Fitting a nanobody to the surface of BioC

A site rich in glycine, alanine and exposed backbone poses a chemical problem: a binder must bury enough surface without stranding polar groups that water would otherwise satisfy. This site, on the malonyl-CoA O-methyltransferase BioC, combined such loops with parts of helices and strands. All structures and binding effects described here were computed estimates, which only experiments could confirm.

Target sequence: MLLSHDLPPSPWVARWSHLLAPGATVLDVACGAGRHMQWFAQRGHAATGVDRAPEAIASASRFGHAMLADIEDGPWPFAGQLFGAVVVTNYLWRARLPDIVAAVAPGGVLLYETFAAGNESVGKPSRPDFLLQPGELLAACAGLRVVAYEDGFLADPERFVQRIAAVRPPEGLARSPLRYPL

Starting nanobody: QVQLVETGGGLVQAGGSLRLSCVASGGTSSIIFVGWFRQAPGKERDFVAGILSKDGTTYYQDSVKGRFTISRDNAKNTVYLQMNSLKPEDTAVYYCKAVRLVTTTPSPNSEVWGRGTLVTVSS

In silico complex, binder last:
């Protein structure tokens, strides 16, 4: 019996989810079994997920639109669609960073967390091509306003991580400065 | 292009009931999600209830569970919100939202809101 995915969201994703507009659409990249899709759907967000694993997509489809695709070896499947939030955890394919960032709609949010350089000293992933270099998410998000950014070490479990919460400014002129609550 | 029209709002006494309707027209086959949201004066729009197109799975904000029911009639392209045991704090403009999966660039039609219907609950 396959279990529904009941795992909690990433603490980073939950911590910064208040940045999403009410009812914002969510793209979950490398969504796995859909823990983030479920968490956001329960909060009124239409969730779309993409993953290459058929078993993951079978689970994730319970919580929204789940697309089976290999984004490392084919076209970007969401050309022409923008999302109120784009969420990425435990995934890095540098060739796709521009597409992931570009999928963030005006007024939208990017929440990205994955392993960073140094992780080879404590576990997997250990290959350099799976590890963010210092400042790499800041550079990828140069066109966004960064609200929060961490590049450091977590103890339970031990891992080196880099994580960012960044917003794409809305189009047009605001009557007063935008406030991004911490 | 999908269009949404909400109906069924009005004035009702606390404890009463209303049924809201959201009628969708246009290219509705690509809709993946329909939700009800509400906006009280001076507040942000807040989620009320949602339904997935694929299998009809429903979600509810905690404050309305047991009192509100979302449902759909696919033959009429209509999503309903049955609101029972209404309270003054349920007073708001209620909006229907549909989300489509689209593949053409750019498409402003991937997220569509209705114009809203006012619900006023008097004590």
């Amino acid at each position: 019996m396959l279990l529904s995915h009941d795992l909690p969201p990433s603490p980073w994703v939950a911590r910064w989810s208040h940045l999403l507009a009410p009812g914002a659409t969510v793209l979950d990249v490398a969504c796995g079994a859909g823990r983030h899709m479920q968490w956001f759907a329960q909060r009124g967000h239409a969730a779309t997920g993409v993953d290459r694993a058929p078993e993951a997509i079978a689970s994730a489809s319970r919580f929204g639109h789940a697309m089976l695709a290999d984004i490392e070896d084919g076209p970007w499947p969401f050309a022409g669609q923008l999302f109120g939030a784009v969420v990425v955890t435990n995934y890095l394919w540098r060739a796709r960073l521009p597409d992931i960032v570009a999928a963030v709609a005006p007024g939208g949010v990017l929440l990205y967390e994955t392993f960073a350089a140094g992780n080879e000293s404590v576990g997997k992933p250990s290959r350099p091509d799976f590890l963010l270099q210092p400042g790499e998410l800041l550079a990828a998000c140069a066109g966004l306003r960064v609200v929060a950014y961490e590049d450091g070490f977590l103890a339970d479990p031990e891992r080196f991580v880099q994580r960012i919460a960044a917003v794409r400014p809305p189009e047009g002129l605001a009557r007063s400065p935008l406030r991004y609550p911490l | 292009q999908v269009q949404l029209v909400e109906t069924g709002g009005g004035l009702v006494q606390a404890g009463g009931s209303l049924r809201l309707s959201c009628v969708a027209s246009g290219g509705t086959s690509s809709i993946i999600f329909v939700g009800w949201f509400r906006q009280a004066p001076g507040k942000e729009r807040d989620f009320v209830a949602g339904i997935l197109s694929k299998d009809g799975t429903t979600y509810y904000q905690d404050s309305v569970k047991g009192r509100f029911t979302i449902s759909r009639d696919n033959a009429k392209n209509t999503v309903y919100l049955q609101m029972n045991s209404l309270k003054p704090e349920d007073t708001a403009v209620y909006y229907c939202k549909a989300v489509r999966l689209v593949t053409t660039t750019p498409s402003p039609n991937s997220e569509v809101w209705g114009r809203g219907t006012l619900v006023t609950v008097s004590s």

Numbering ran sequentially along each chain, without an antibody scheme. Every swap was made in the binder, on the best design so far, called the parent sequence.

1. In CDR3, Thr104 grazed the target's Ala79, and Pro106 its Gly80. When Thr104His and Pro106Gln were tried, predicted binding dropped steeply. No reliable placement on the target emerged. Such light contacts hardly explained this, although losing proline's rigidity may have unsettled the loop.

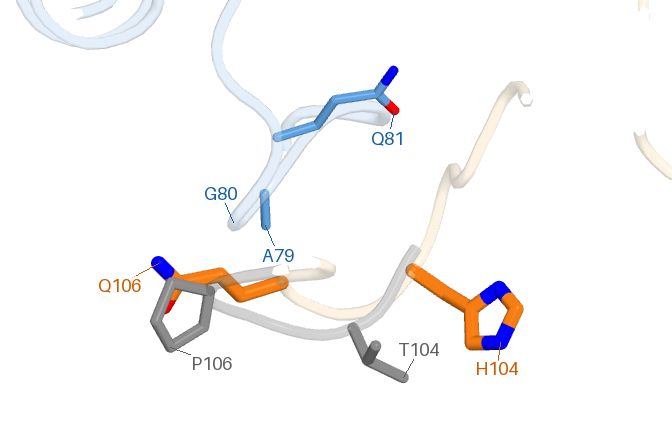
Thr104His and Pro106Gln near Ala79, Gly80 and Gln81, with old side chains gray, new ones orange and target residues blue. The close-ups each come from a single predicted structure, whose polar contacts are dashed; the text counts only contacts that most of the models share.

2. Arg100Phe and Pro106Gly replaced CDR3 residues that brushed the target's Gln81 and Gly80, respectively. As a result, much predicted affinity was lost, and the binding mode was uncertain. Both designs lacking Pro106 had fared badly, consistent with a role in shaping the loop, but each carried a second swap.

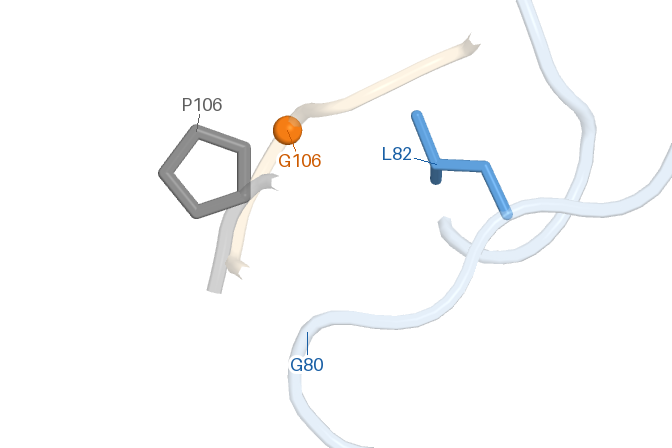
Pro106Gly beside the target's Gly80 and Leu82.

3. Phe33 in CDR1 rested on the target's Ala46, while Ser107 in CDR3 skimmed Gly80. The complex bearing Phe33Trp and Ser107Thr was likely tighter than the parent's. Trp33 covered both Gly44 and Ala46 of the target, whereas Thr107 made no lasting contact. A broad indole plausibly suited a patch with such small side chains, though neither swap was tested alone. Both were carried forward.

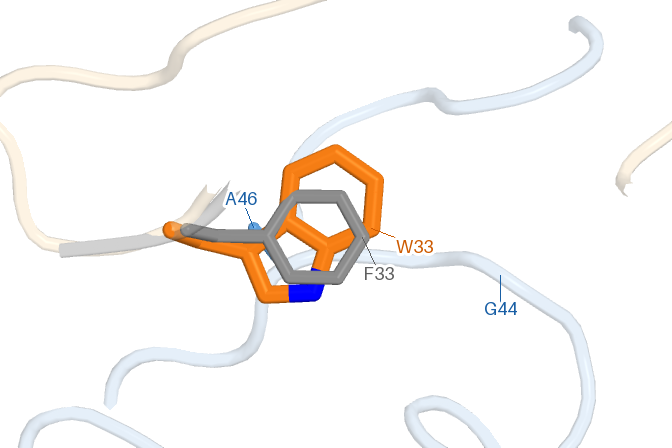
Phe33Trp beside the target's Gly44 and Ala46.

4. Tyr59Met in CDR2 accompanied Val99Tyr and Leu101His in CDR3. On the target, Tyr59 had lain against Ala41 and Gln42, Val99 against Thr25 and Ala46, and Leu101 against His65. This combination was probably far looser than the parent, and the model could not place it with confidence. Tyrosine may have crowded valine's space, but three contacts had been disturbed at once.

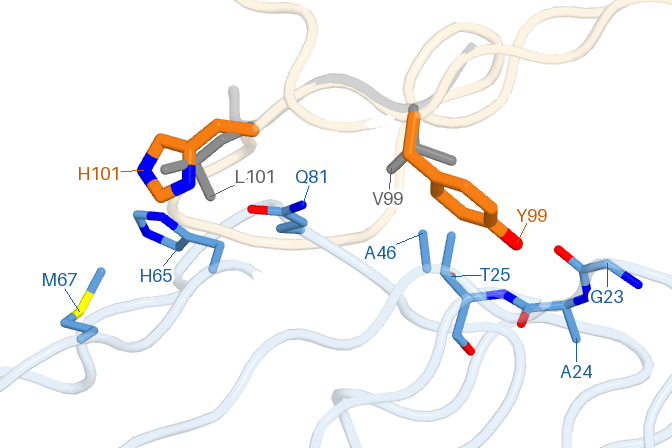
Val99Tyr and Leu101His, laid onto the parent's pose, near the target's Gly23, Thr25, Ala46 and His65.

5. Leu52 in CDR2 leaned on the target's Phe63 and Gly64, and Leu101 on its His65. Applied together, Leu52Ser and Leu101Pro were predicted to be highly detrimental to binding. Neither new residue held a contact, although framework Phe37 gained one with the target's Gly44. Removing both leucines presumably left a continuous stretch of target uncovered.

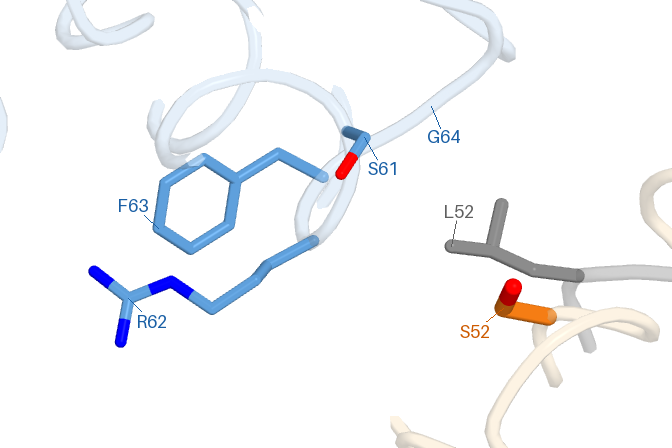
Leu52Ser beside target residues Ser61 to Gly64.

6. Tyr59Asp and Val99Leu were tried next, replacing the ring on the target's Ala41 and Gln42 and the valine on its Thr25 and Ala46. Modelled binding fell sharply. The nanobody adopted a different pose, with Asp59 forming a salt bridge to the target's Arg62 and Leu99 meeting its Ile57 and Ala58. The new charge pair apparently could not repay the loss of the original fit.

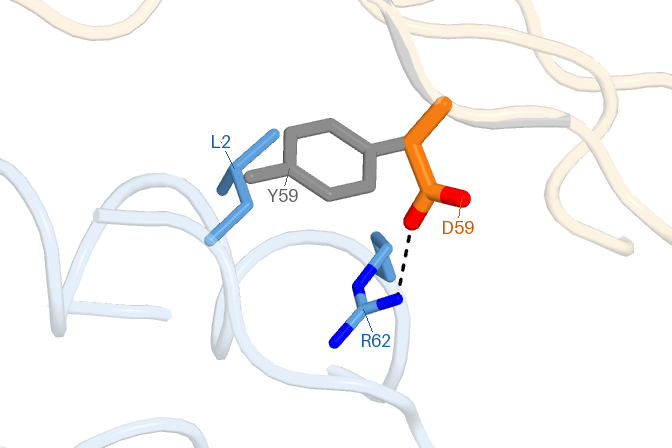
Tyr59Asp with the target's Leu2 and Arg62, the old binder laid onto the new pose.

7. Ile32 in CDR1 only brushed the target's Thr48 and His65, and Arg100 had no stable partner in this parent. With Ile32Ser and Arg100Gln, predicted affinity was neither gained nor lost. Neither replacement engaged the target, suggesting that these side chains contributed little at this stage. The parent sequence was retained.

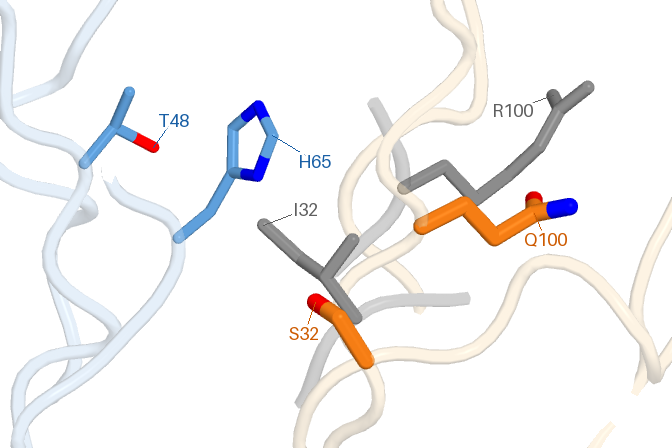
Ile32Ser and Arg100Gln, with the target's Thr48 and His65.

8. Trp33Phe shrank the ring over the target's Gly44 and Ala46, while Thr107Ala trimmed a residue without a steady contact. The resulting complex was likely looser than the parent's. Phe33 still reached both target residues, and Ala107 grazed Gly80, so the contacts did not explain the decline. Tryptophan may have buried the patch more fully, but position 107 had again changed alongside it.

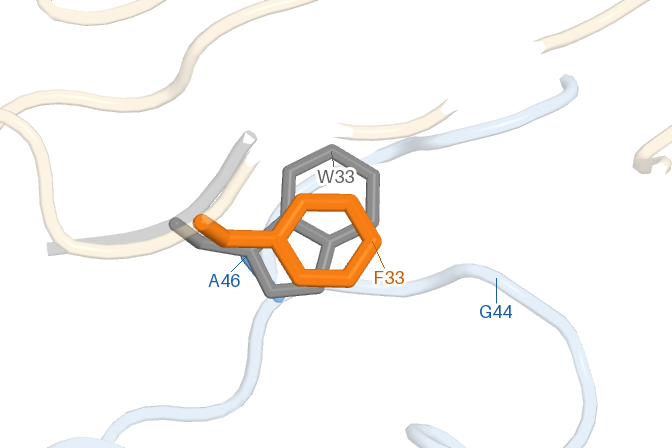
Trp33Phe beside the target's Gly44 and Ala46.

9. Leu52Phe, Tyr59Thr and Ser110Asn altered the leucine on the target's Phe63 and Gly64, the tyrosine on its Ala41 and Gln42, and an unengaged CDR3 serine. The design was probably much looser than the parent. Yet Phe52 additionally reached Ala41, Thr59 hydrogen-bonded to that residue's backbone while touching Gln42, and Asn110 skimmed Gln81 and Leu82. The binder's Glu111 also gained a hydrogen bond to the backbone of the target's Thr25. These additions may not have compensated for losing the ring at 59.

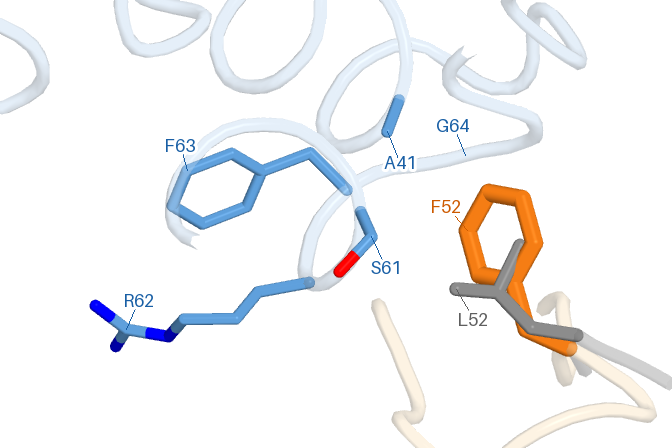
Leu52Phe among the target's Ala41 and Ser61 to Gly64.

10. Tyr59 contacted the target's Ala41 and Gln42, Leu101 only its His65, and Thr107 nothing consistently. Applied to this binder, Tyr59Phe, Leu101Phe and Thr107Leu were predicted to be beneficial. Phe59 added the target's Phe63, and Phe101 spread across His65, Met67, Phe78 and Gln81. The binder's Ile32 settled against His65, while Leu107 stayed unengaged. Plain aromatic rings likely suited these partly nonpolar patches, with no hydroxyl to strip of water. All three swaps entered the parent sequence.

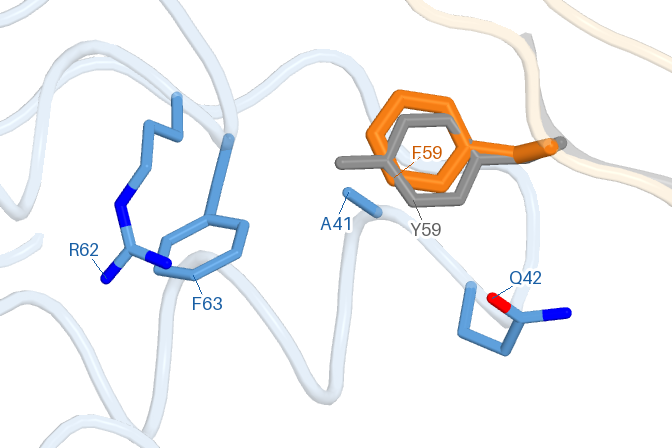
Tyr59Phe with the target's Ala41, Gln42, Arg62 and Phe63.

11. Ile32Val shortened a side chain on the target's His65, Phe101Arg replaced the ring spanning His65, Met67, Phe78 and Gln81, and Leu107Tyr changed a residue without a partner. Once these were tried, binding dropped heavily in the model, and no dependable pose remained. A charge beside methionine and phenylalanine was a plausible cause, though not an isolated one.

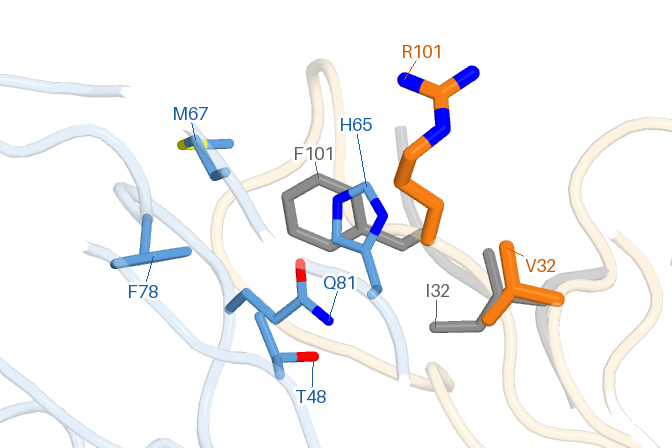
Phe101Arg and Ile32Val, laid onto the parent's pose, near the target's Thr48, His65, Met67, Phe78 and Gln81.

12. Phe59Leu and Phe101Lys removed the rings on the target's Ala41/Gln42/Phe63 patch and around its Met67 and Phe78, while Thr103Ile changed a CDR3 residue grazing Met67 and Pro77. Predicted affinity was greatly reduced as a result, and the placement was unresolved. Lysine may have carried the same burial cost as arginine, and leucine lacked a flat aromatic face.

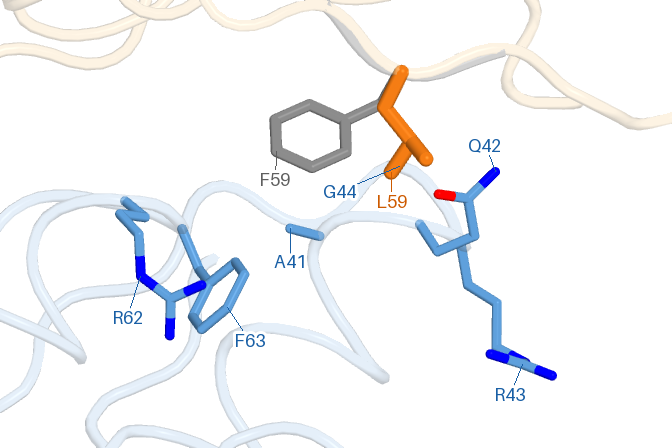
Phe59Leu, laid onto the parent's pose, near the target's Ala41 to Gly44, Arg62 and Phe63.

13. Phe101 lay among the target's His65, Met67, Phe78 and Gln81, while Glu111 in CDR3 touched and hydrogen-bonded to Thr25. The complex bearing Phe101Tyr and Glu111Phe was likely far looser than the parent's, with no trustworthy geometry. Phenylalanine could not supply glutamate's hydrogen bond, and the added hydroxyl at 101 may have fitted poorly. Either could have been responsible.

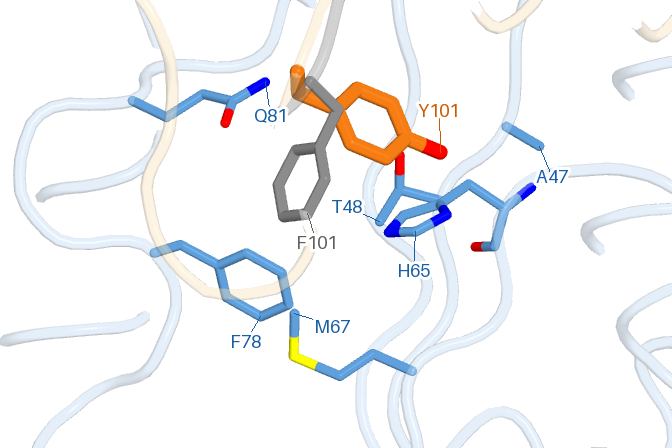
Phe101Tyr, laid onto the parent's pose, near the target's His65, Met67, Phe78 and Gln81.

14. Trp33Thr, Phe59Lys and Lys97Gln replaced the indole over the target's Gly44 and Ala46, the ring on its Ala41, Gln42 and Phe63, and a CDR3 lysine hydrogen-bonded to the backbone of its Gly23. This design was probably much looser than the parent and could not be positioned reliably. Giving up two aromatic surfaces while altering a polar anchor presumably removed too much support.

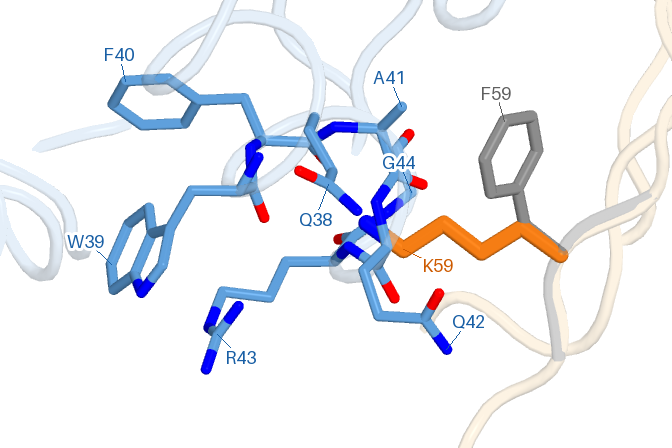
Phe59Lys, laid onto the parent's pose, beside target residues Gln38 to Gly44.

15. Phe59Tyr and Phe101Leu restored the starting residues at the rings touching the target's Phe63 and Phe78, among other neighbours. The pair was predicted to be detrimental to binding. Tyr59 kept only Ala41 and Gln42, and Leu101 only His65. The binder's Ile32 also lost His65, and its Pro106 lost Gly80. Because Leu107 remained, this supported a contribution from the two phenylalanines together, without separating them.

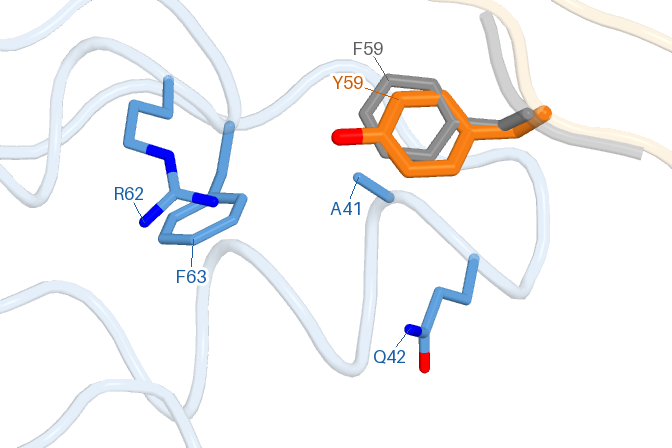
Phe59Tyr with the target's Ala41, Gln42, Arg62 and Phe63.

The best overall was design 10, which differed from the start by Phe33Trp, Tyr59Phe, Leu101Phe and Ser107Leu. It was predicted to bind far better than the starting nanobody, through a confidently modelled interface.

Final sequence: QVQLVETGGGLVQAGGSLRLSCVASGGTSSIIWVGWFRQAPGKERDFVAGILSKDGTTFYQDSVKGRFTISRDNAKNTVYLQMNSLKPEDTAVYYCKAVRFVTTTPLPNSEVWGRGTLVTVSS

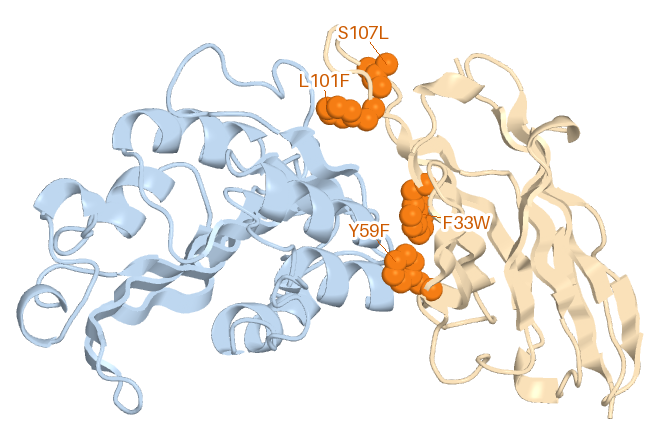
The final complex, with the target pale blue, the binder pale orange and side chains differing from the start as orange spheres.

For this target, the predictions favored three aromatic binder residues: Trp33 over Gly44 and Ala46, Phe59 against Ala41, Gln42 and Phe63, and Phe101 across His65, Met67, Phe78 and Gln81. Smaller nonpolar side chains filled in around them, with Leu52 on the target's Phe63 and Gly64, Val99 on Thr25 and Ala46, and Pro106 on Gly80. Lys97 and Glu111 supplied hydrogen bonds to the target's Gly23 backbone and Thr25, while framework Phe37, Arg45 and Phe47 covered its Pro22, Gly23, Arg43 and Gly44.

The predictions disfavored designs with a charge or a nonaromatic residue at binder position 59, a charged or polar residue at 101, more bulk at 99, or replacements for Leu52, Lys97, Pro106 or Glu111. Since swaps always came in groups, these cautions were inferences, and they pointed toward preserving close nonpolar packing together with the existing polar anchors.